Scientist: How does an antibody grip a patch crowded with lysine and arginine, whose long, flexible, positive side chains are so comfortable in water? That is the problem on the bacterial divalent-cation tolerance protein CutA.

The target sequence: MTYLVVLVTAKDVREAKRISRLIVEKKLAACCNILSGVRSIYRWEGKVCEGREALLVIKTRRELFRPLEKEIRRVHSYRVPEIIALPLEKGSPAYLDWLSSVTRPLKRRLG

The starting Fv: VH: QVQLQQSGTELVMPGASVKMSCKASGYTFTNADIHWVKQRPGQGLEWIGSIDPYFLETSHNEKFKGKATLTVDESSSTAYMQLSSLTSEDSAVYFCSRAEDFTLVMAYWGQGTSVTVSS VL: DIVLTQSPAILSVSPGERVSFSCRASQNVHTFLHWYQQRTNESPRLIIKYATTLQSGIPSRFSGSGSGTDFTLSINSVESEDIADYYCQQHGPNADTFGGGTKLELK

Backbone model:
Amino acid sequence: MTYLVVLVTAKDVREAKRISRLIVEKKLAACCNILSGVRSIYRWEGKVCEGREALLVIKTRRELFRPLEKEIRRVHSYRVPEIIALPLEKGSPAYLDWLSSVTRPLKRRLG
Amino acid sequence: QVQLQQSGTELVMPGASVKMSCKASGYTFTNADIHWVKQRPGQGLEWIGSIDPYFLETSHNEKFKGKATLTVDESSSTAYMQLSSLTSEDSAVYFCSRAEDFTLVMAYWGQGTSVTVSS
Amino acid sequence: DIVLTQSPAILSVSPGERVSFSCRASQNVHTFLHWYQQRTNESPRLIIKYATTLQSGIPSRFSGSGSGTDFTLSINSVESEDIADYYCQQHGPNADTFGGGTKLELK
């Protein structure tokens, strides 16, 4: 069983909550942590820009990444939102068992 | 059990300010947003804004920016709304509401605070 | 702001009839659309959340449908206790808004 930590930026906490609630309710993620006050420094139109955002730290199963990404993109206010994943190399067994138990099974399509 | 107890009726003069309270109980105060909603006599519901008591961030209906100021006091589990520069258009019932578990949806409502701006 | 337009302003029905309330959003609100009931001199009461999900404790005669811009609240057999004003509400990226409401009357 392989797990991911998915990082998503949102324009503010209000948006982060909208996204977090939706993906957890649909069992696309087990948990979302929301951090406010994220200072973003990035390149845009040939210069370095700054902004303030919120960060979602999402825990889910690897096979759920694509449906998770699709749902986030559907409701995200950004045209090209930051949605990136890191493999969860190790976790406590009880936590990972819980993570699997609260996320939906993905039906395989053979063909 | 979630309860939101709002402060009592206010009779105020035009041009004054009023500050009303919404005391929450039955849950961890910082776990849910507090919303404020206006309803003038015989009229519909109008969202004023909300405050996140954990992150201390607010959202406002543009119409109420500069009119309504939203604050919280975590130690007393109380949300406040101050209305400034009162006119007769501000005479209304004002509700506070708390979001339900894992949603931003207004599921728990206070009884309302009636504000009358005397002419 | 996202404008929610409710129609009609008043619905008059007989007990036991099916009734539908319409809410149209000026922009795509996805499924972030909720329905409230408010009886005379009472606080609003959440009845449907996220377009289709029945709130705990609300009778099963209530149902919601729609997504995007067109939403419907239905009562499949109206009872006298359902006499109230009904509001739709959305929570978009910037602000919440309510529709203007629909009054349900019995005849």

Colleague: Every structure and binding outcome here is a model prediction, and experiments might disagree. H: and L: mark the heavy and light chains, each numbered sequentially, and unprefixed residues are the target's.

At the start, H:D33 and H:D52 form salt bridges with K17, H:E57 with R52, and L:D96 with R14. H:F55 rests against V13, I34 and S36, and L:F32 against R18 and V75. Each variant is compared with the parent, the best design so far.

Scientist: Take H:F102E, in CDR-H3. Is the right word for its predicted binding stronger or weaker?

Colleague: Weaker. The phenylalanine only grazes R21, and with glutamate the complex has no reliable pose. A nearby arginine evidently doesn't guarantee that an acid will help. The parent stays.

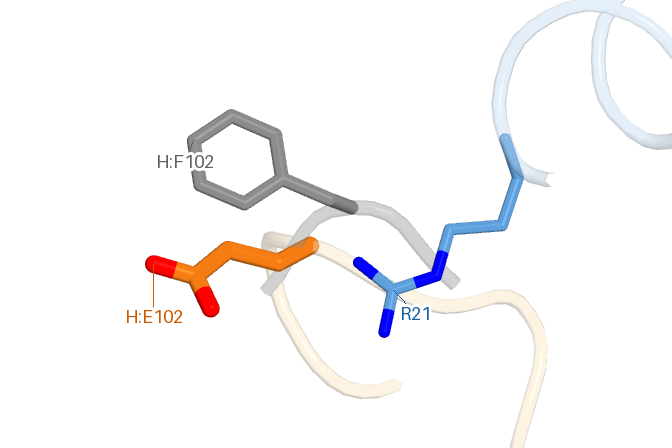
H:F102E beside R21, with the old side chain gray, the new one orange and target residues blue. The close-ups each come from a single predicted structure, whose polar contacts are dashed; some don't hold up in repeat predictions, and the text doesn't count them.

Scientist: Does the L:P93Y variant, in CDR-L3, hold the target more tightly?

Colleague: Seemingly not; its predicted grip loosens greatly. Proline lies against R18 and S77, and its backbone hydrogen-bonds to K11. Tyrosine leaves the pose uncertain, perhaps because it is too bulky or lacks proline's restraint on the loop. We keep proline.

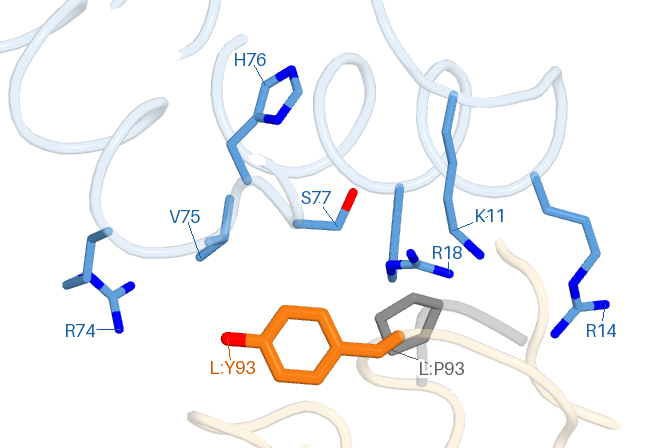
L:P93Y with target residues including K11, R18 and S77.

Scientist: What does L:G92A, next door, do to the strength of the complex?

Colleague: It weakens it sharply in the model. Glycine's backbone hydrogen-bonds to R14, whereas the alanine variant has no dependable arrangement. The contacts don't explain so large a cost for one methyl group, and the change is dropped.

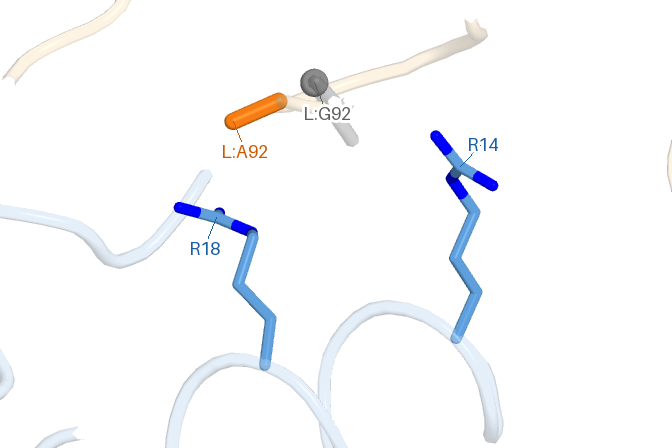
L:G92A near R14 and R18.

Scientist: Is predicted binding worse or better with L:G92Y?

Colleague: Better. The backbone bond to R14 goes, but tyrosine lies against R18 and V75 and hydrogen-bonds to the backbone of V75 and H76. Elsewhere, H:S50 gains a hydrogen bond to R14, while H:L104 leaves R18 and L:A95 loses its backbone bond to R14. So glycine isn't essential: tyrosine probably repays the disturbance by reaching surface that alanine cannot. This becomes the parent.

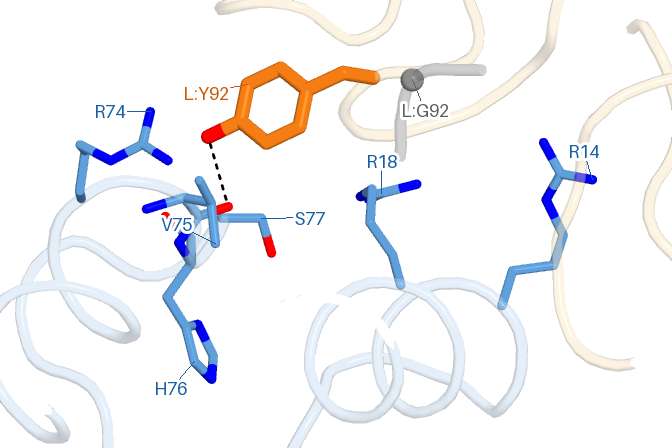
L:G92Y with target residues including R18, V75 and H76.

Scientist: Pick the word for L:H30E together with L:Y92E: stronger or weaker?

Colleague: Much weaker, by prediction. In the parent, the CDR-L1 histidine touches R74 and V75 and bonds to the R74 backbone, beside the tyrosine's contacts. With two glutamates, no convincing pose emerges. Losing both rings around V75 may be the trouble, though neither change can be blamed alone. Both are discarded.

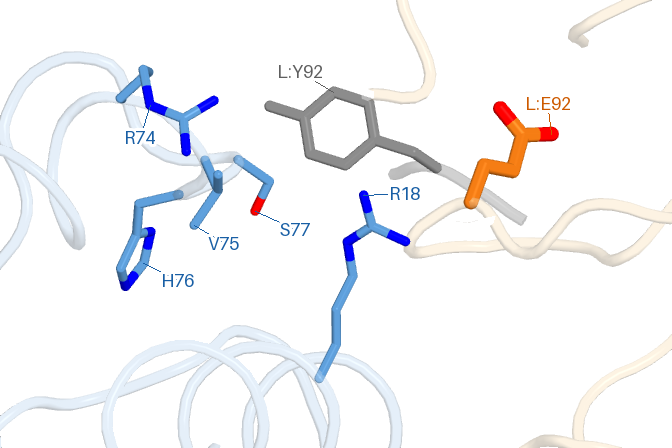
L:Y92E with target residues including R18, V75 and H76.

Scientist: Does the L:H91E variant hold on more tightly?

Colleague: Seemingly yes, in the model. Histidine offers a backbone hydrogen bond to R18. Glutamate keeps that, adds another to R14 and forms a salt bridge with R18, although H:S50 loses its bond to R14. This acid likely suits the site because it sits where it can pair directly with an arginine. It joins L:Y92 in the new parent.

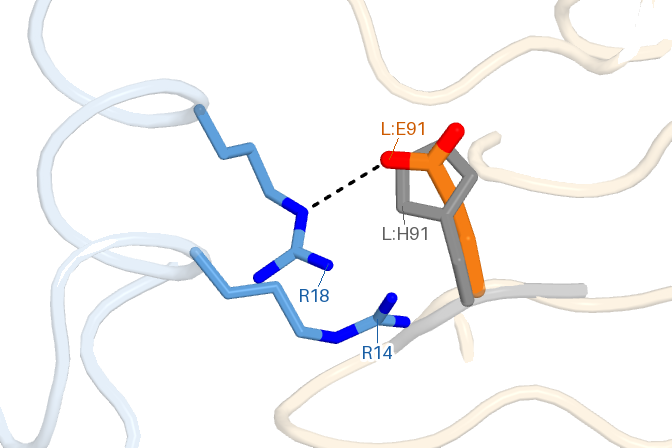
L:H91E beside R14 and R18.

Scientist: What does H:D52N, in CDR-H2, do to the complex's strength?

Colleague: It is predicted to weaken it. Aspartate forms a salt bridge with K17, while asparagine merely brushes V13 and K17. The two are similar in size, so the missing charge is the likely cause. Aspartate stays.

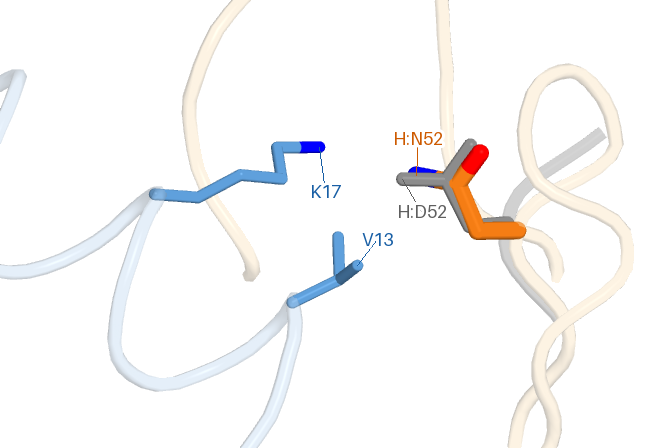
H:D52N near V13 and K17.

Scientist: Is binding expected to be worse or better with H:L56N, in the same loop?

Colleague: Neither; essentially unchanged. Leucine makes no lasting contact with the target, and nor does asparagine. The neighboring H:E57 slips off V13, at no evident cost. The parent is retained.

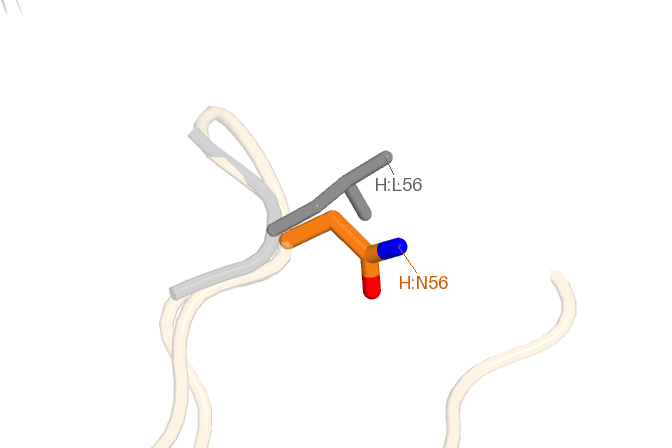
H:L56N, with no target residue close enough to draw.

Scientist: Stronger or weaker for H:F55W combined with H:L104F?

Colleague: Weaker, the model says. Tryptophan keeps the contacts with V13, I34 and S36, and adds K17 and a hydrogen bond to S36. In CDR-H3, the leucine touches R14, while phenylalanine reaches R14, K17 and R18. L:P93 also gains a backbone bond to R14. These extra contacts don't explain the decline. Bigger rings might crowd the charged pairs, but the two changes aren't separated, and neither is kept.

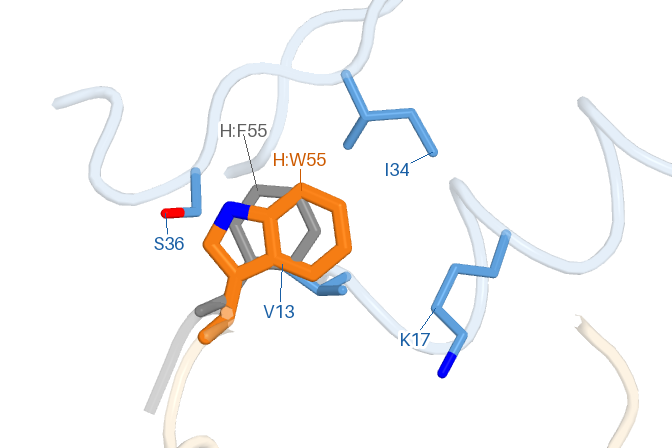
H:F55W with V13, K17, I34 and S36.

Scientist: Does the variant with H:Y54F and L:T31E grip more tightly?

Colleague: Seemingly yes, as predicted. H:54 has no persistent target contact with either ring. In CDR-L1, threonine has none either, but glutamate forms a salt bridge with R74. That new pair is a plausible explanation, although neither change appears alone. Both pass into the new parent.

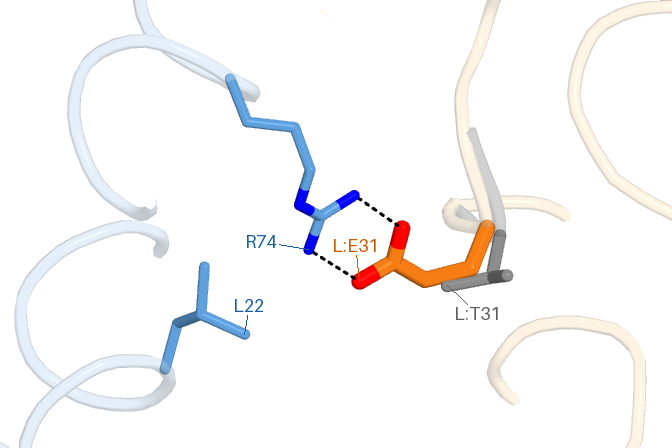
L:T31E near L22 and R74.

Scientist: What do H:L56G and L:H30F together do to the strength of the complex?

Colleague: Nothing notable in the prediction. Glycine, like leucine, stays clear of the target. Phenylalanine preserves histidine's contact with R74 but not its hydrogen bond to that backbone. Meanwhile, L:Y92 regains a bond to the H76 backbone that the parent now lacks, and H:E57 leaves V13. The gains and losses may cancel. The parent stands.

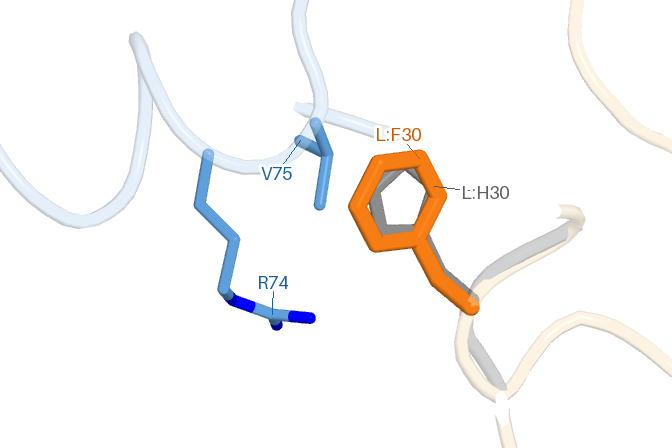
L:H30F beside R74 and V75.

Scientist: Is modelled binding worse or better with L:Y92S plus L:D96E?

Colleague: Worse. Serine trades tyrosine's contacts with R18 and V75 for a backbone bond to R14, while glutamate preserves aspartate's salt bridge with R14. The surroundings shift too: H:L104 returns to R18, L:P93 swaps its backbone bond to R18 for bonds to K11 and R14, L:E91 loses its bond to R14, and L:N94 lets go of D12. Losing the ring fits the earlier results, but the longer acid could contribute. Neither is adopted.

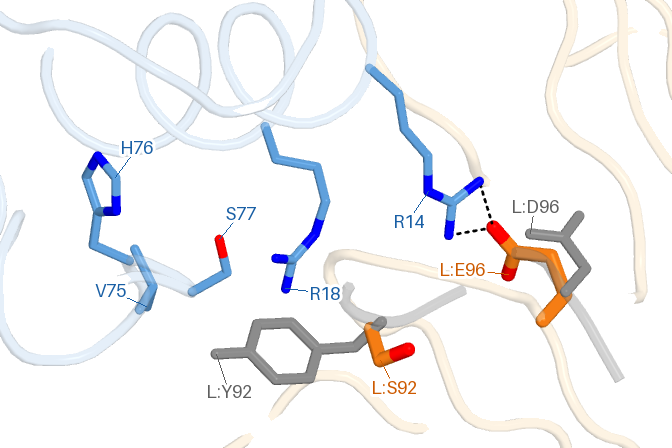
L:Y92S and L:D96E with target residues including R14, R18 and V75.

Scientist: Which word fits the predicted binding of H:F102L, stronger or weaker?

Colleague: Neither; about equal. Leucine skims R21 just as phenylalanine does, so an aromatic ring seems unnecessary here. There is no gain to carry forward.

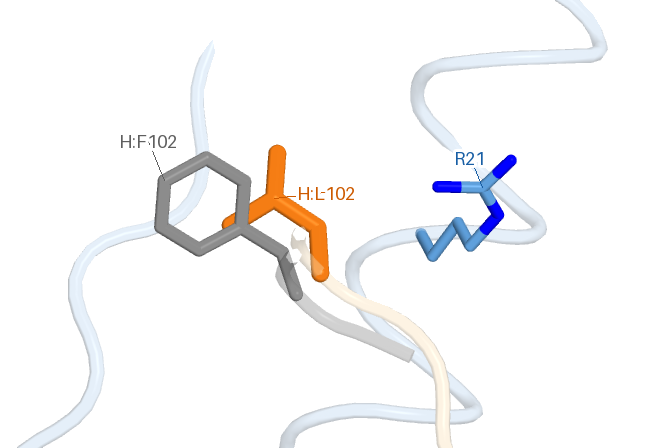
H:F102L beside R21.

Scientist: Does a variant combining H:F102E and L:F32E hold on more tightly?

Colleague: Seemingly not; the predicted grip is far looser. The heavy-chain phenylalanine hardly meets R21, but the light-chain one covers R18 and V75. With both replaced, the model finds no trustworthy pose. Stripping that cover may be costly, yet H:F102E already hurts alone in the starting design, so the share due to L:F32E is unknown. Both rings stay.

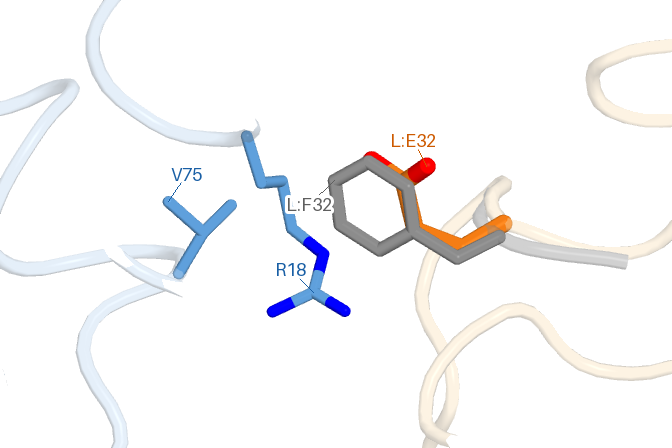
L:F32E near R18 and V75, with the variant laid onto the earlier design's pose.

Scientist: What does L:P93W do to the complex's strength?

Colleague: It weakens it, according to the model. Proline in this parent touches S77 and bonds to R18 through its backbone, whereas tryptophan makes no stable contact. L:N94 also loses its bonds to D12 and R14, which L:Y92's regained bond to the H76 backbone apparently can't offset. With the tyrosine result, this suggests that large aromatics here disturb the loop. Proline remains.

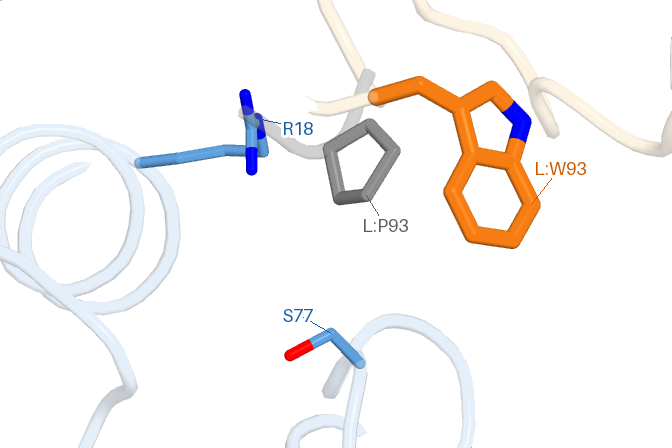
L:P93W near R18 and S77.

Scientist: Is predicted binding worse or better with H:F102W?

Colleague: Neither; about unchanged. Even this larger ring only grazes R21. The position seems to accept hydrophobic residues of several sizes, though not glutamate. The parent is unaltered.

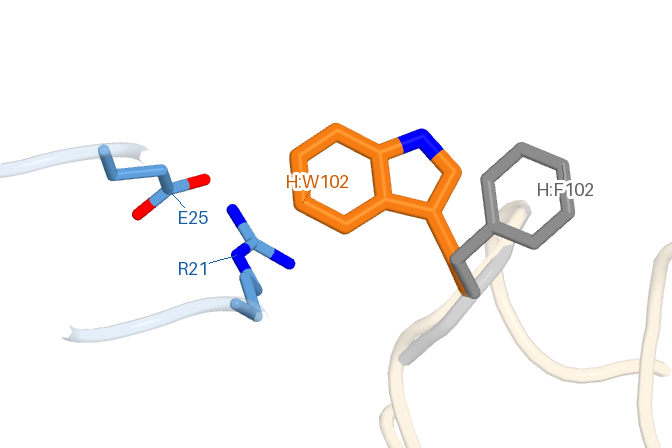
H:F102W near R21 and E25.

Scientist: Stronger or weaker for H:S50P with H:D52N?

Colleague: Far weaker, in the prediction. In the parent, serine scarcely reaches R14 and aspartate pairs with K17; the variant has no well-defined pose. H:D52N is unfavorable alone, and proline may add to the damage by distorting the backbone at the base of CDR-H2. Neither change is kept.

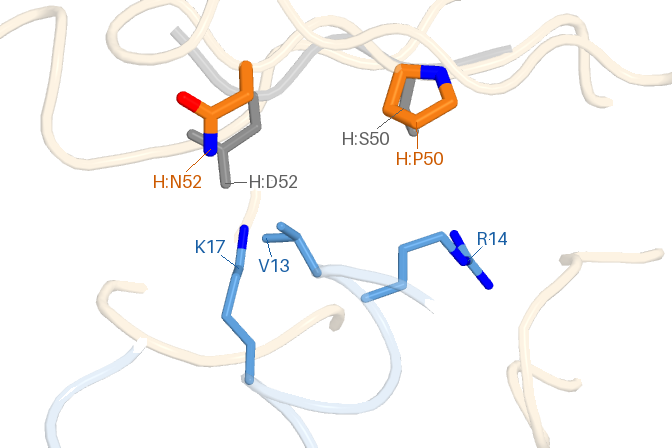
H:D52N and H:S50P near V13, R14 and K17, with the variant laid onto the earlier design's pose.

Scientist: Which design comes out best overall?

Colleague: The one carrying H:Y54F, L:T31E, L:H91E and L:G92Y. Its predicted binding is far better than the starting design's, and its interface is modelled with confidence.

Its sequence: VH: QVQLQQSGTELVMPGASVKMSCKASGYTFTNADIHWVKQRPGQGLEWIGSIDPFFLETSHNEKFKGKATLTVDESSSTAYMQLSSLTSEDSAVYFCSRAEDFTLVMAYWGQGTSVTVSS VL: DIVLTQSPAILSVSPGERVSFSCRASQNVHEFLHWYQQRTNESPRLIIKYATTLQSGIPSRFSGSGSGTDFTLSINSVESEDIADYYCQQEYPNADTFGGGTKLELK

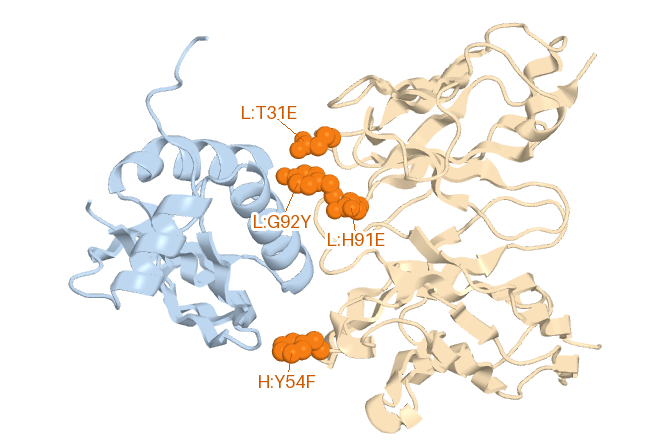
The whole final complex, with the target pale blue, the binder pale orange and side chains that differ from the start as orange spheres.

Scientist: So what does this target want from a binder?

Colleague: The predictions favor acids placed to meet particular basic residues: H:D33 and H:D52 at K17, H:E57 at R52, L:D96 at R14, L:E91 at R18 and L:E31 at R74. Of these, single changes support only H:D52 and L:E91.

Between the charges, the favored design uses rings. L:Y92 and L:F32 cover R18 and V75, the tyrosine also bonding to the target's backbone, while H:F55 covers V13, I34 and S36. Proline at L:93 appears to hold CDR-L3 in a useful shape. H:56 is permissive, and H:102 tolerates the hydrophobic residues tried.

The predictions argue against neutralizing H:D52, putting alanine at L:92 or large aromatics at L:93, and enlarging H:55 and H:104 together. They also discourage adding acid indiscriminately: every variant that trades a phenylalanine or tyrosine for glutamate is predicted to bind more weakly, however positive this surface is.